# Side-chain swaps in a minibinder against Centrin-1

The surface covered by the binder lay in the C-terminal half of Centrin-1 from Coemansia, where helices and loops presented a patch of hydrophobic side chains bordered by charged ones. The 76-residue minibinder placed the first of its three helices across this patch. All structures and binding effects described here were predicted by computation, and none was measured.

Target sequence: MKGGGIGNLTYEQRDELREMFDTVDTQCRGYIPVSKLPEIHQALGLEQPSPDMWVRWKASVDPEGTGKMTYERLEDFVSLRYDEMDQNREILSAFRLFKPEANDIKNAQITFADLKRVSAHLGENIPDDELQEMINIADADNSGSVGFADFMRVMRKSGLF

Starting binder sequence: MRFRFSESGEDAEFEAFQLFFLAVLYFEAAEDEERFRRARERQRRAFEEAERRSGNKEFYSQALRRFDELVREFGR

The two are predicted to dock like this:
């Protein structure tokens, strides 16, 4: 939850981030180079994004294109990354209910049989041809099943996140 | 409206998550107003039954309000 302070950035996380910023901002100017963003991100142990995402993320902390970011902008960025981690963890927990026995849950795939079992448990009697159509819609890469990335995309469309 | 699912992983709250997943796919698959109406009615009954199983009326009241919003977002 952004802006909650204690809930999304603990006092320890905020203190650590301030220290990282101040270590770069040796002259106490109140800003540091945007080029340091990937190093800070990595030092916080955050999941690596696609290369295209770095362009967008650097622009988000430096919307005027100055090449510099303030502590406030960096803190907002990091808070959003932790919020995303929390949301992904919740979505992963829901995904696990489709594949409770999977050892490698992020590479697990929801099959037709899984979807039929879960829908029946939820009290739905969805015809097989409609269930298959639902899989086809979720299955963006035409793999024949629904992976975690597909599941996340659908869940984000639900508006819960 | 935002839901917060407990990290303790109560099954009833995760059932709502699954129901929203199914609802989105069902509504996207509905090609006409009759299929959409049938999907809406089926999904609403499933939410109501999940509420009965969990006994968590406050949570499912919020879930049903979000479900009604989702129905409006998909239209007709």
């Amino acid at each position: 939850m952004k802006g909650g302070g204690i809930g999304n950035l603990t006092y320890e996380q905020r203190d650590e981030l301030r220290e990282m910023f101040d270590t770069v901002d040796t002259q106490c100017r109140g800003y540091i180079p945007v080029s340091k963003l990937p190093e800070i991100h990595q030092a916080l142990g955050l999941e690596q994004p696609s290369p295209d995402m770095w362009v967008r993320w650097k622009a988000s902390v430096d919307p005027e294109g100055t090449g510099k970011m303030t502590y406030e902008r960096l803190e907002d960025f990091v808070s959003l990354r932790y919020d995303e981690m929390d949301q992904n963890r919740e979505i992963l927990s829901a995904f696990r209910l489709f594949k409770p026995e999977a050892n490698d849950i992020k590479n697990a795939q929801i099959t037709f049989a899984d979807l039929k079992r879960v829908s029946a448990h939820l009290g739905e009697n969805i015809p097989d041809d409609e269930l298959q159509e639902m899989i086809n819609i979720a299955d963006a890469d035409n793999s024949g099943s629904v992976g975690f990335a597909d599941f996340m995309r659908v869940m984000r469309k639900s508006g819960l996140f | 409206m935002r839901f917060r699912f407990s990290e303790s992983g109560e099954d009833a709250e995760f059932e709502a998550f699954q129901l929203f997943f199914l609802a989105v796919l069902y509504f996207e698959a509905a090609e006409d107003e009759e299929r959409f109406r049938r999907a809406r009615e089926r999904q609403r009954r499933a939410f109501e039954e999940a509420e009965r199983r969990s006994g968590n009326k406050e949570f499912y009241s919020q879930a049903l309000r979000r479900f009604d919003e989702l129905v409006r977002e998909f239209g007709r």

Each variant was built from, and compared with, the best design so far, called the reference. All swaps were in the binder.

## D11A and F17M

D11A with F17M gave a far poorer predicted binder. Binder position 11 made no lasting target contact in either form. In the first helix, F17 had rested against the target's A94, M155, L160 and F161, whereas methionine lost L160 and reached E90. The flexible chain may have filled this site less well, although D11A could also have contributed.

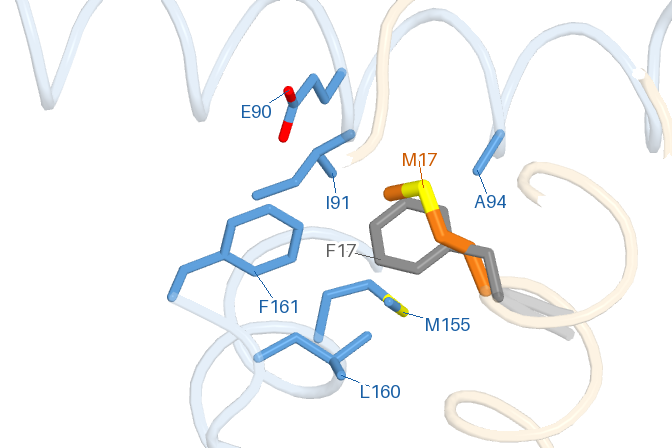
F17M beside the target's A94, M155, L160 and F161, with the old side chain gray, the new one orange and target residues blue. Dashes in these pictures mark polar contacts in a single prediction; the discussion ignores those that don't recur across predictions.

## F14D and Y26E

With F14D and Y26E the modelled interaction got stronger, and this variant became the reference. Both sat in the first helix. D14 touched the target's L97, as phenylalanine had. E26 stayed against the target's I126 and M134 but lost the tyrosine's hydrogen bond to E130 and brought negative charge near E124 and E130. Binder R35 newly leaned on E130. Since like charges repel, these contacts did not readily explain the gain.

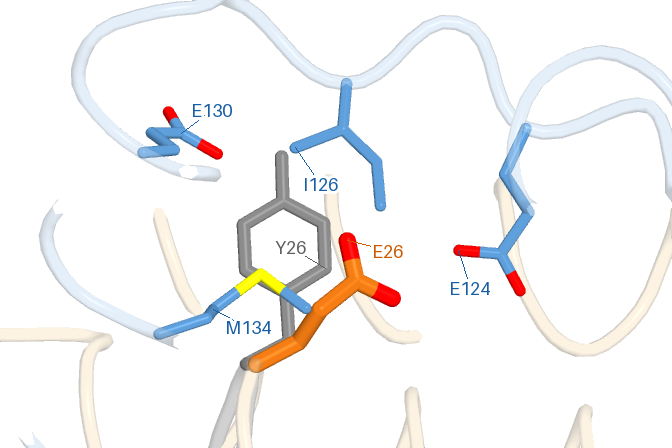
Y26E among the target's E124, I126, E130 and M134.

## Q18E and E28Y

The pair Q18E and E28Y left predicted binding about the same and was not kept. Glutamate, shaped much like glutamine, preserved binder position 18's contacts with the target's L97, F98 and V118. Further along the first helix, Y28 still lay against the target's I137 and K157 but gave up the salt bridge to K157, which therefore seemed dispensable here.

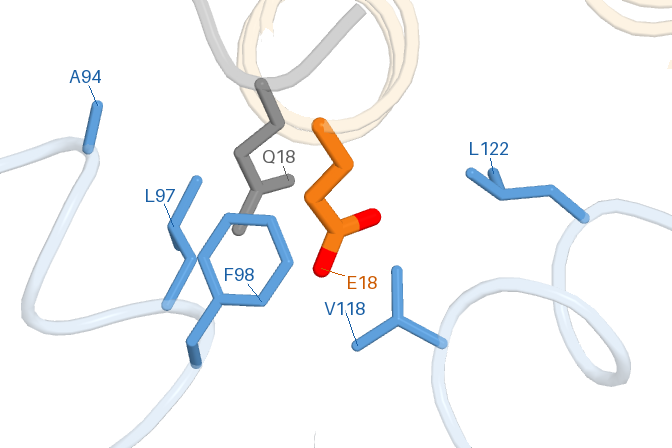
Q18E with the target's L97, F98 and V118.

## R42I and A46Q

R42I and A46Q, in the second helix, were computed to be unfavorable. Binder R42 had formed a salt bridge with the target's E130, while isoleucine held no lasting contact. Q46 touched the target's E124, as alanine had. Removing a positive charge beside an acidic stretch was a plausible cause.

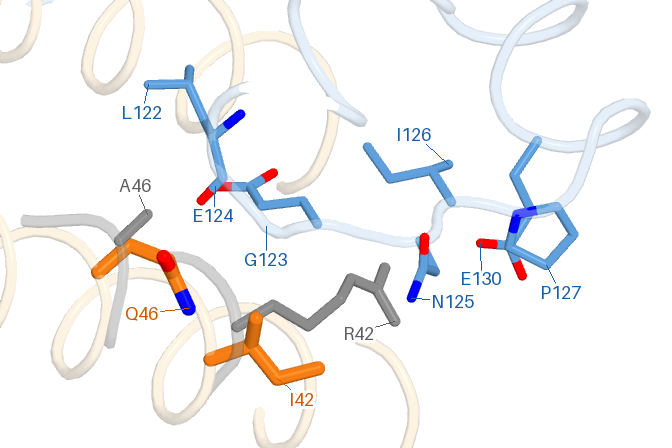
R42I and A46Q near the target's E124 and E130.

## F5Q and L70G

The modelled interaction got weaker with F5Q and L70G. Binder F5, in the N-terminal loop, had touched the target's L160, and L70, in the third helix, had touched S158. Both contacts vanished, and the binder shifted, its F3 moving from the target's L160 to E90. The swaps may have loosened the hold on the target's tail, and glycine also tends to destabilize helices.

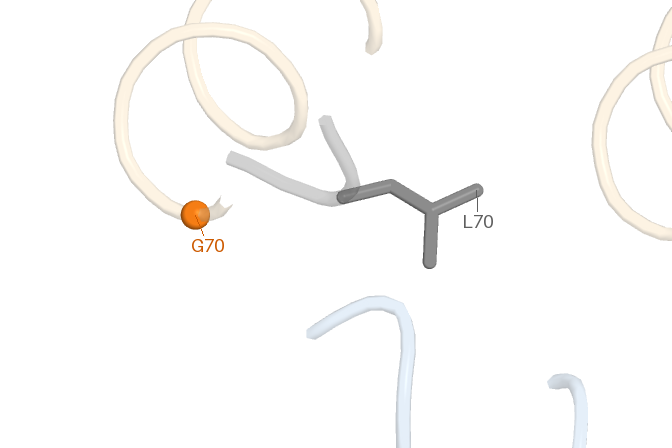
L70G, with the old binder laid onto the new pose and no target residue close enough to draw.

## V24F and R42H

The variant carrying V24F and R42H was a poorer predicted binder. In the first helix, F24 met the same target residues as valine (V154, K157 and S158), but neighboring binder L25 lost the target's A138, possibly through crowding. H42 traded the salt bridge with the target's E130 for a hydrogen bond to E124. Either swap could have been responsible.

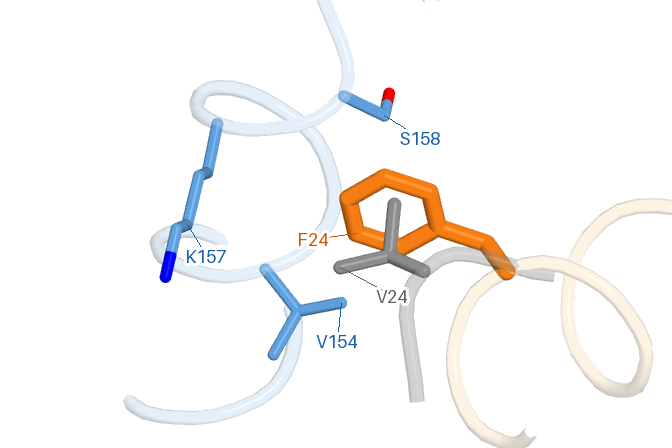
V24F against the target's V154, K157 and S158.

## F21I and L25I

F21I with L25I was computed to be strongly unfavorable. At the center of the first helix, F21 had sat among the target's F98, L115, F151, V154 and M155, and L25 against M134, A138 and V154. The binder shifted: I21 lost L115 and V154 while reaching A94 and F161, and I25 touched only M134 and M155. Isoleucine branches close to the backbone, so shape as well as hydrophobicity appeared to matter.

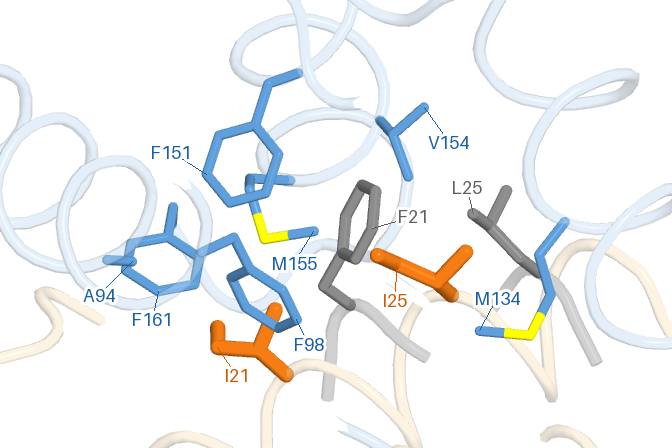
F21I and L25I with the target's F98, M134, F151, V154 and M155.

## D14N and L25N

D14N and L25N made the modelled interaction much weaker. Binder N14 kept its contact with the target's L97, but N25 retained only M134, losing A138 and V154, and the binder moved. A polar amide in this hydrophobic site was the likelier cause.

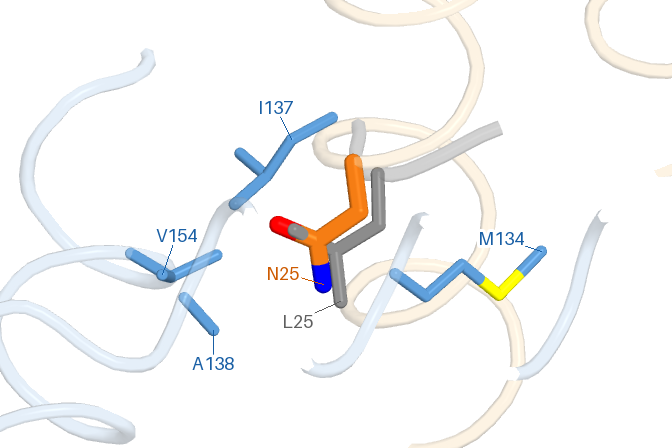
L25N near the target's M134, A138 and V154.

## F3V and R53Q

F3V together with R53Q produced a poorer predicted binder. In the binder's N-terminal loop, F3 had lain on the target's L160, whereas valine only brushed L122. In the second helix, glutamine lost R53's faint contact with the target's H121 and L122. Uncovering L160 seemed the more substantial loss.

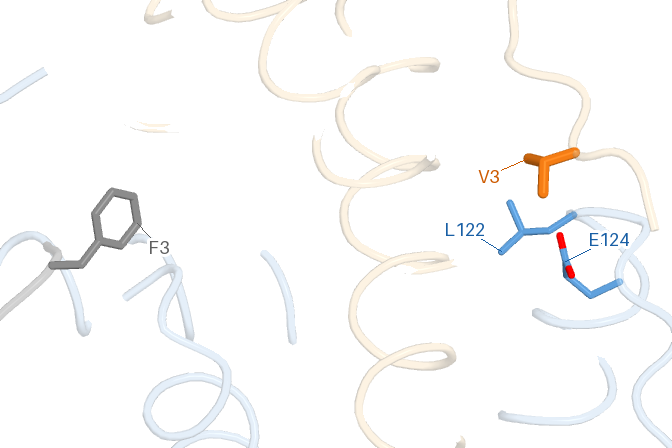
F3V near the target's L122 and E124, with the old binder laid onto the new pose.

## F17L and L70K

With F17L and L70K, the modelled interaction got far weaker. Binder L17 kept the target's A94 and gained L97 but lost M155, L160 and F161. K70 moved from the target's S158 to G159 and L160. The whole binder shifted, pulling its F21 off the target's V154, and new salt bridges from binder R42 and R45 to the target's E124 evidently did not compensate.

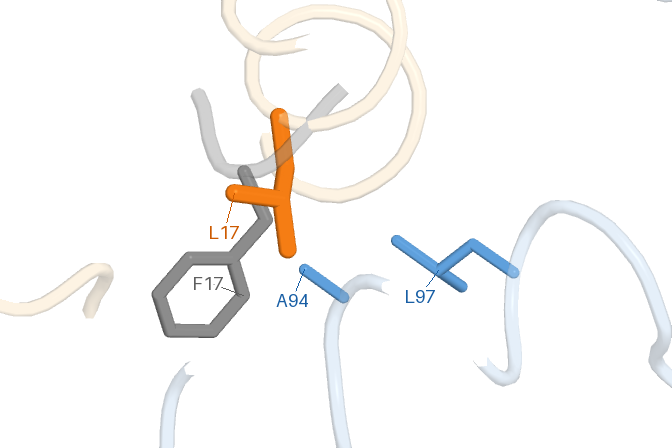
F17L near the target's A94 and L97, with the old binder laid onto the new pose.

## Q18A and E28F

Q18A and E28F yielded a much poorer predicted binder. Binder A18 touched only the target's F98, losing L97 and V118. F28 lay against the target's I137 and K157 without a salt bridge, much as the tolerated tyrosine had. That comparison pointed to the shortening of position 18 as the main cost.

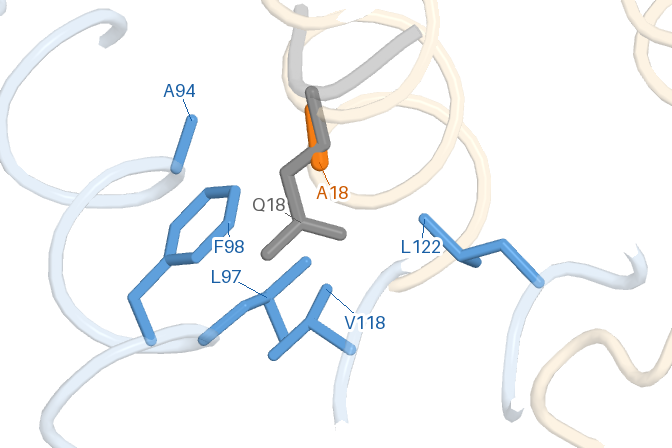
Q18A with the target's L97, F98 and V118.

## L22I and V24L

The swaps L22I and V24L were computed to be unfavorable. In the first helix, L22 had touched the target's L115 and M134, while isoleucine reached only S119. Binder L24 kept the target's V154 and S158 but lost K157. Even conservative swaps apparently disturbed the fit along this face.

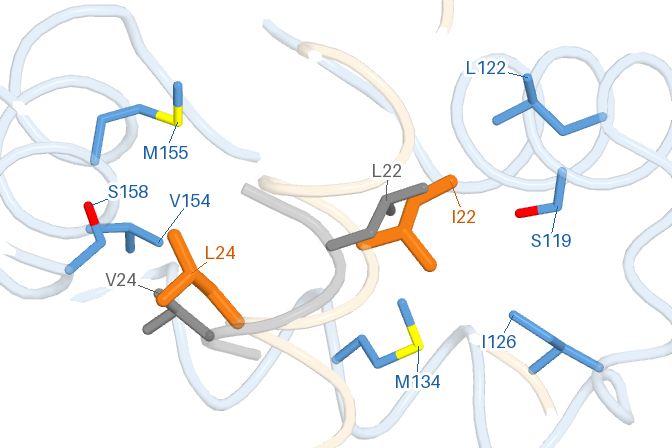
L22I and V24L with the target's S119, M134, V154 and S158.

## D14L and F21L

D14L with F21L was a far poorer predicted binder. The complex could not be modelled with confidence, so no new contacts could be assigned. Binder position 14 had already accommodated a hydrophobic residue in the starting design, which cast more suspicion on removing F21's ring from the pocket around the target's F98 and F151.

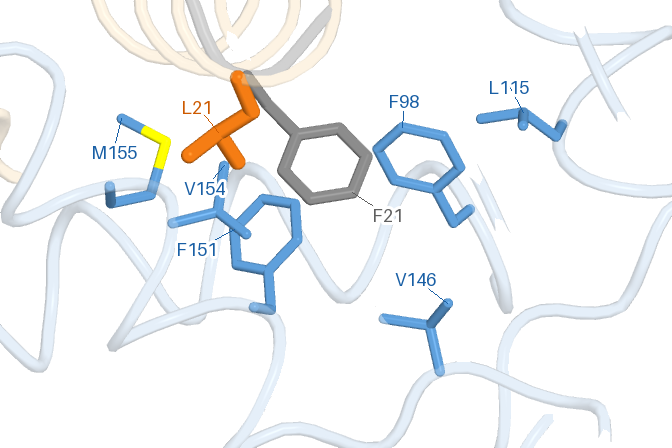
F21L near the target's F98, L115 and F151, with the variant laid onto the earlier design's pose.

## S6D and E28I

The modelled interaction weakened with S6D and E28I. Binder loop position 6 had no lasting target contact before or after. I28 kept the target's I137 but lost K157 entirely. Losing all contact with that lysine may have mattered, though the added charge at position 6 could not be excluded.

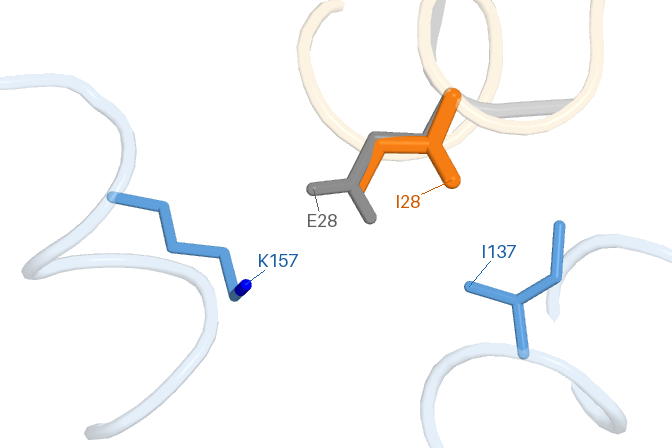
E28I beside the target's I137 and K157.

## F17L and Q43Y

F17L paired with Q43Y gave a better predicted binder, which became the reference. Binder L17 touched the target's L97 and F161, giving up A94, M155 and L160. In the second helix, Q43 had grazed the target's E124, whereas tyrosine lightly met I126 and M134, and binder R42 also settled against I126. Better cover of this hydrophobic edge may have helped. F17L had fared very differently alongside L70K, so the accompanying swap mattered, and leucine's own effect remained unknown.

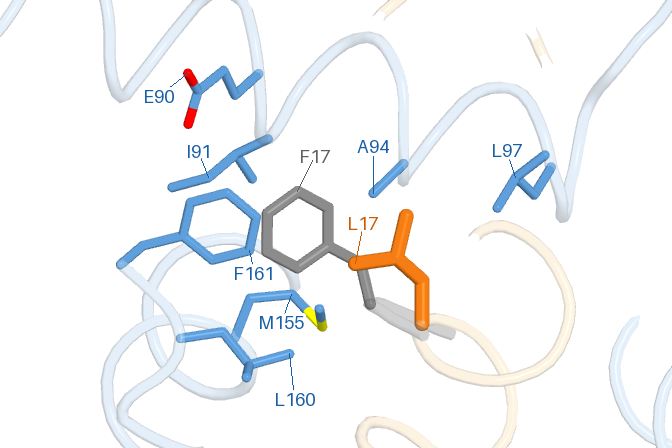
F17L with the target's A94, L97, M155, L160 and F161.

## R37E and A63M

R37E and A63M were computed to be roughly neutral and were not carried forward. Binder position 37, in the second helix, stayed clear of the target despite the charge reversal. In the third helix, M63 reached the target's L160, which alanine had not. Other binder residues already covered L160, perhaps leaving little to gain.

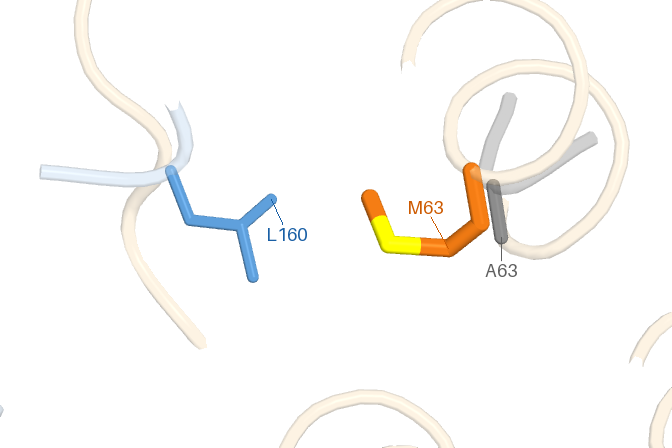
A63M next to the target's L160.

## Q18E and E28D

Q18E with E28D left the modelled interaction essentially unchanged, and the reference stood. Binder E18 again kept the target's L97, F98 and V118. The shorter D28 still touched the target's I137 and formed the salt bridge to K157, so the main interactions survived.

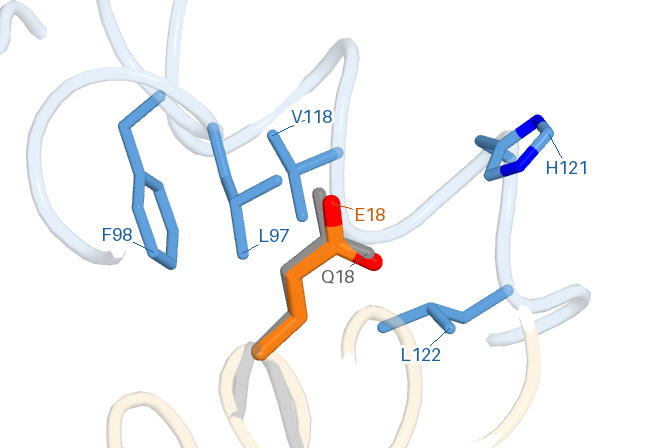
Q18E among the target's L97, F98 and V118.

## The final design

The best design carried F14D, F17L, Y26E and Q43Y. It was a far better predicted binder than the starting design, and its interface was modelled with confidence.

Final binder sequence: MRFRFSESGEDAEDEALQLFFLAVLEFEAAEDEERFRRARERYRRAFEEAERRSGNKEFYSQALRRFDELVREFGR

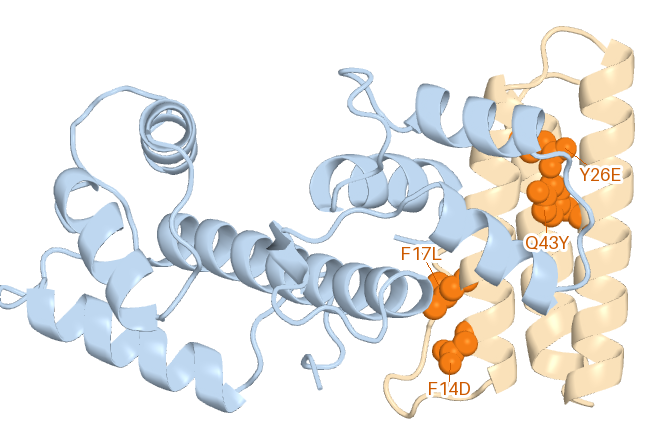
The final complex, with the target pale blue, the binder pale orange and side chains that differ from the start as orange spheres.

## What the predictions favored

Because swaps came in pairs, the preferences at single positions were inferences. The predictions favored a hydrophobic face on the binder's first helix: F21 in the pocket formed by the target's F98, L115, F151, V154 and M155, L25 against M134 and A138, L22 against M134, and a compact V24 beside V154. Binder position 18 suited glutamine or glutamate, long enough to reach the target's L97 and V118. Position 28 accepted an acid or tyrosine in contact with the target's I137 and K157.

Around this core, the predictions favored binder F3 and F5 on the target's L160, L70 on S158, and R42 beside the acidic stretch from E124 to E130. The gains came from binder D14 with E26, and L17 with Y43. Swaps to avoid, on this evidence, were those that shrank, rebranched or made polar the core side chains, enlarged V24, or stripped contacts from the target's C-terminal tail.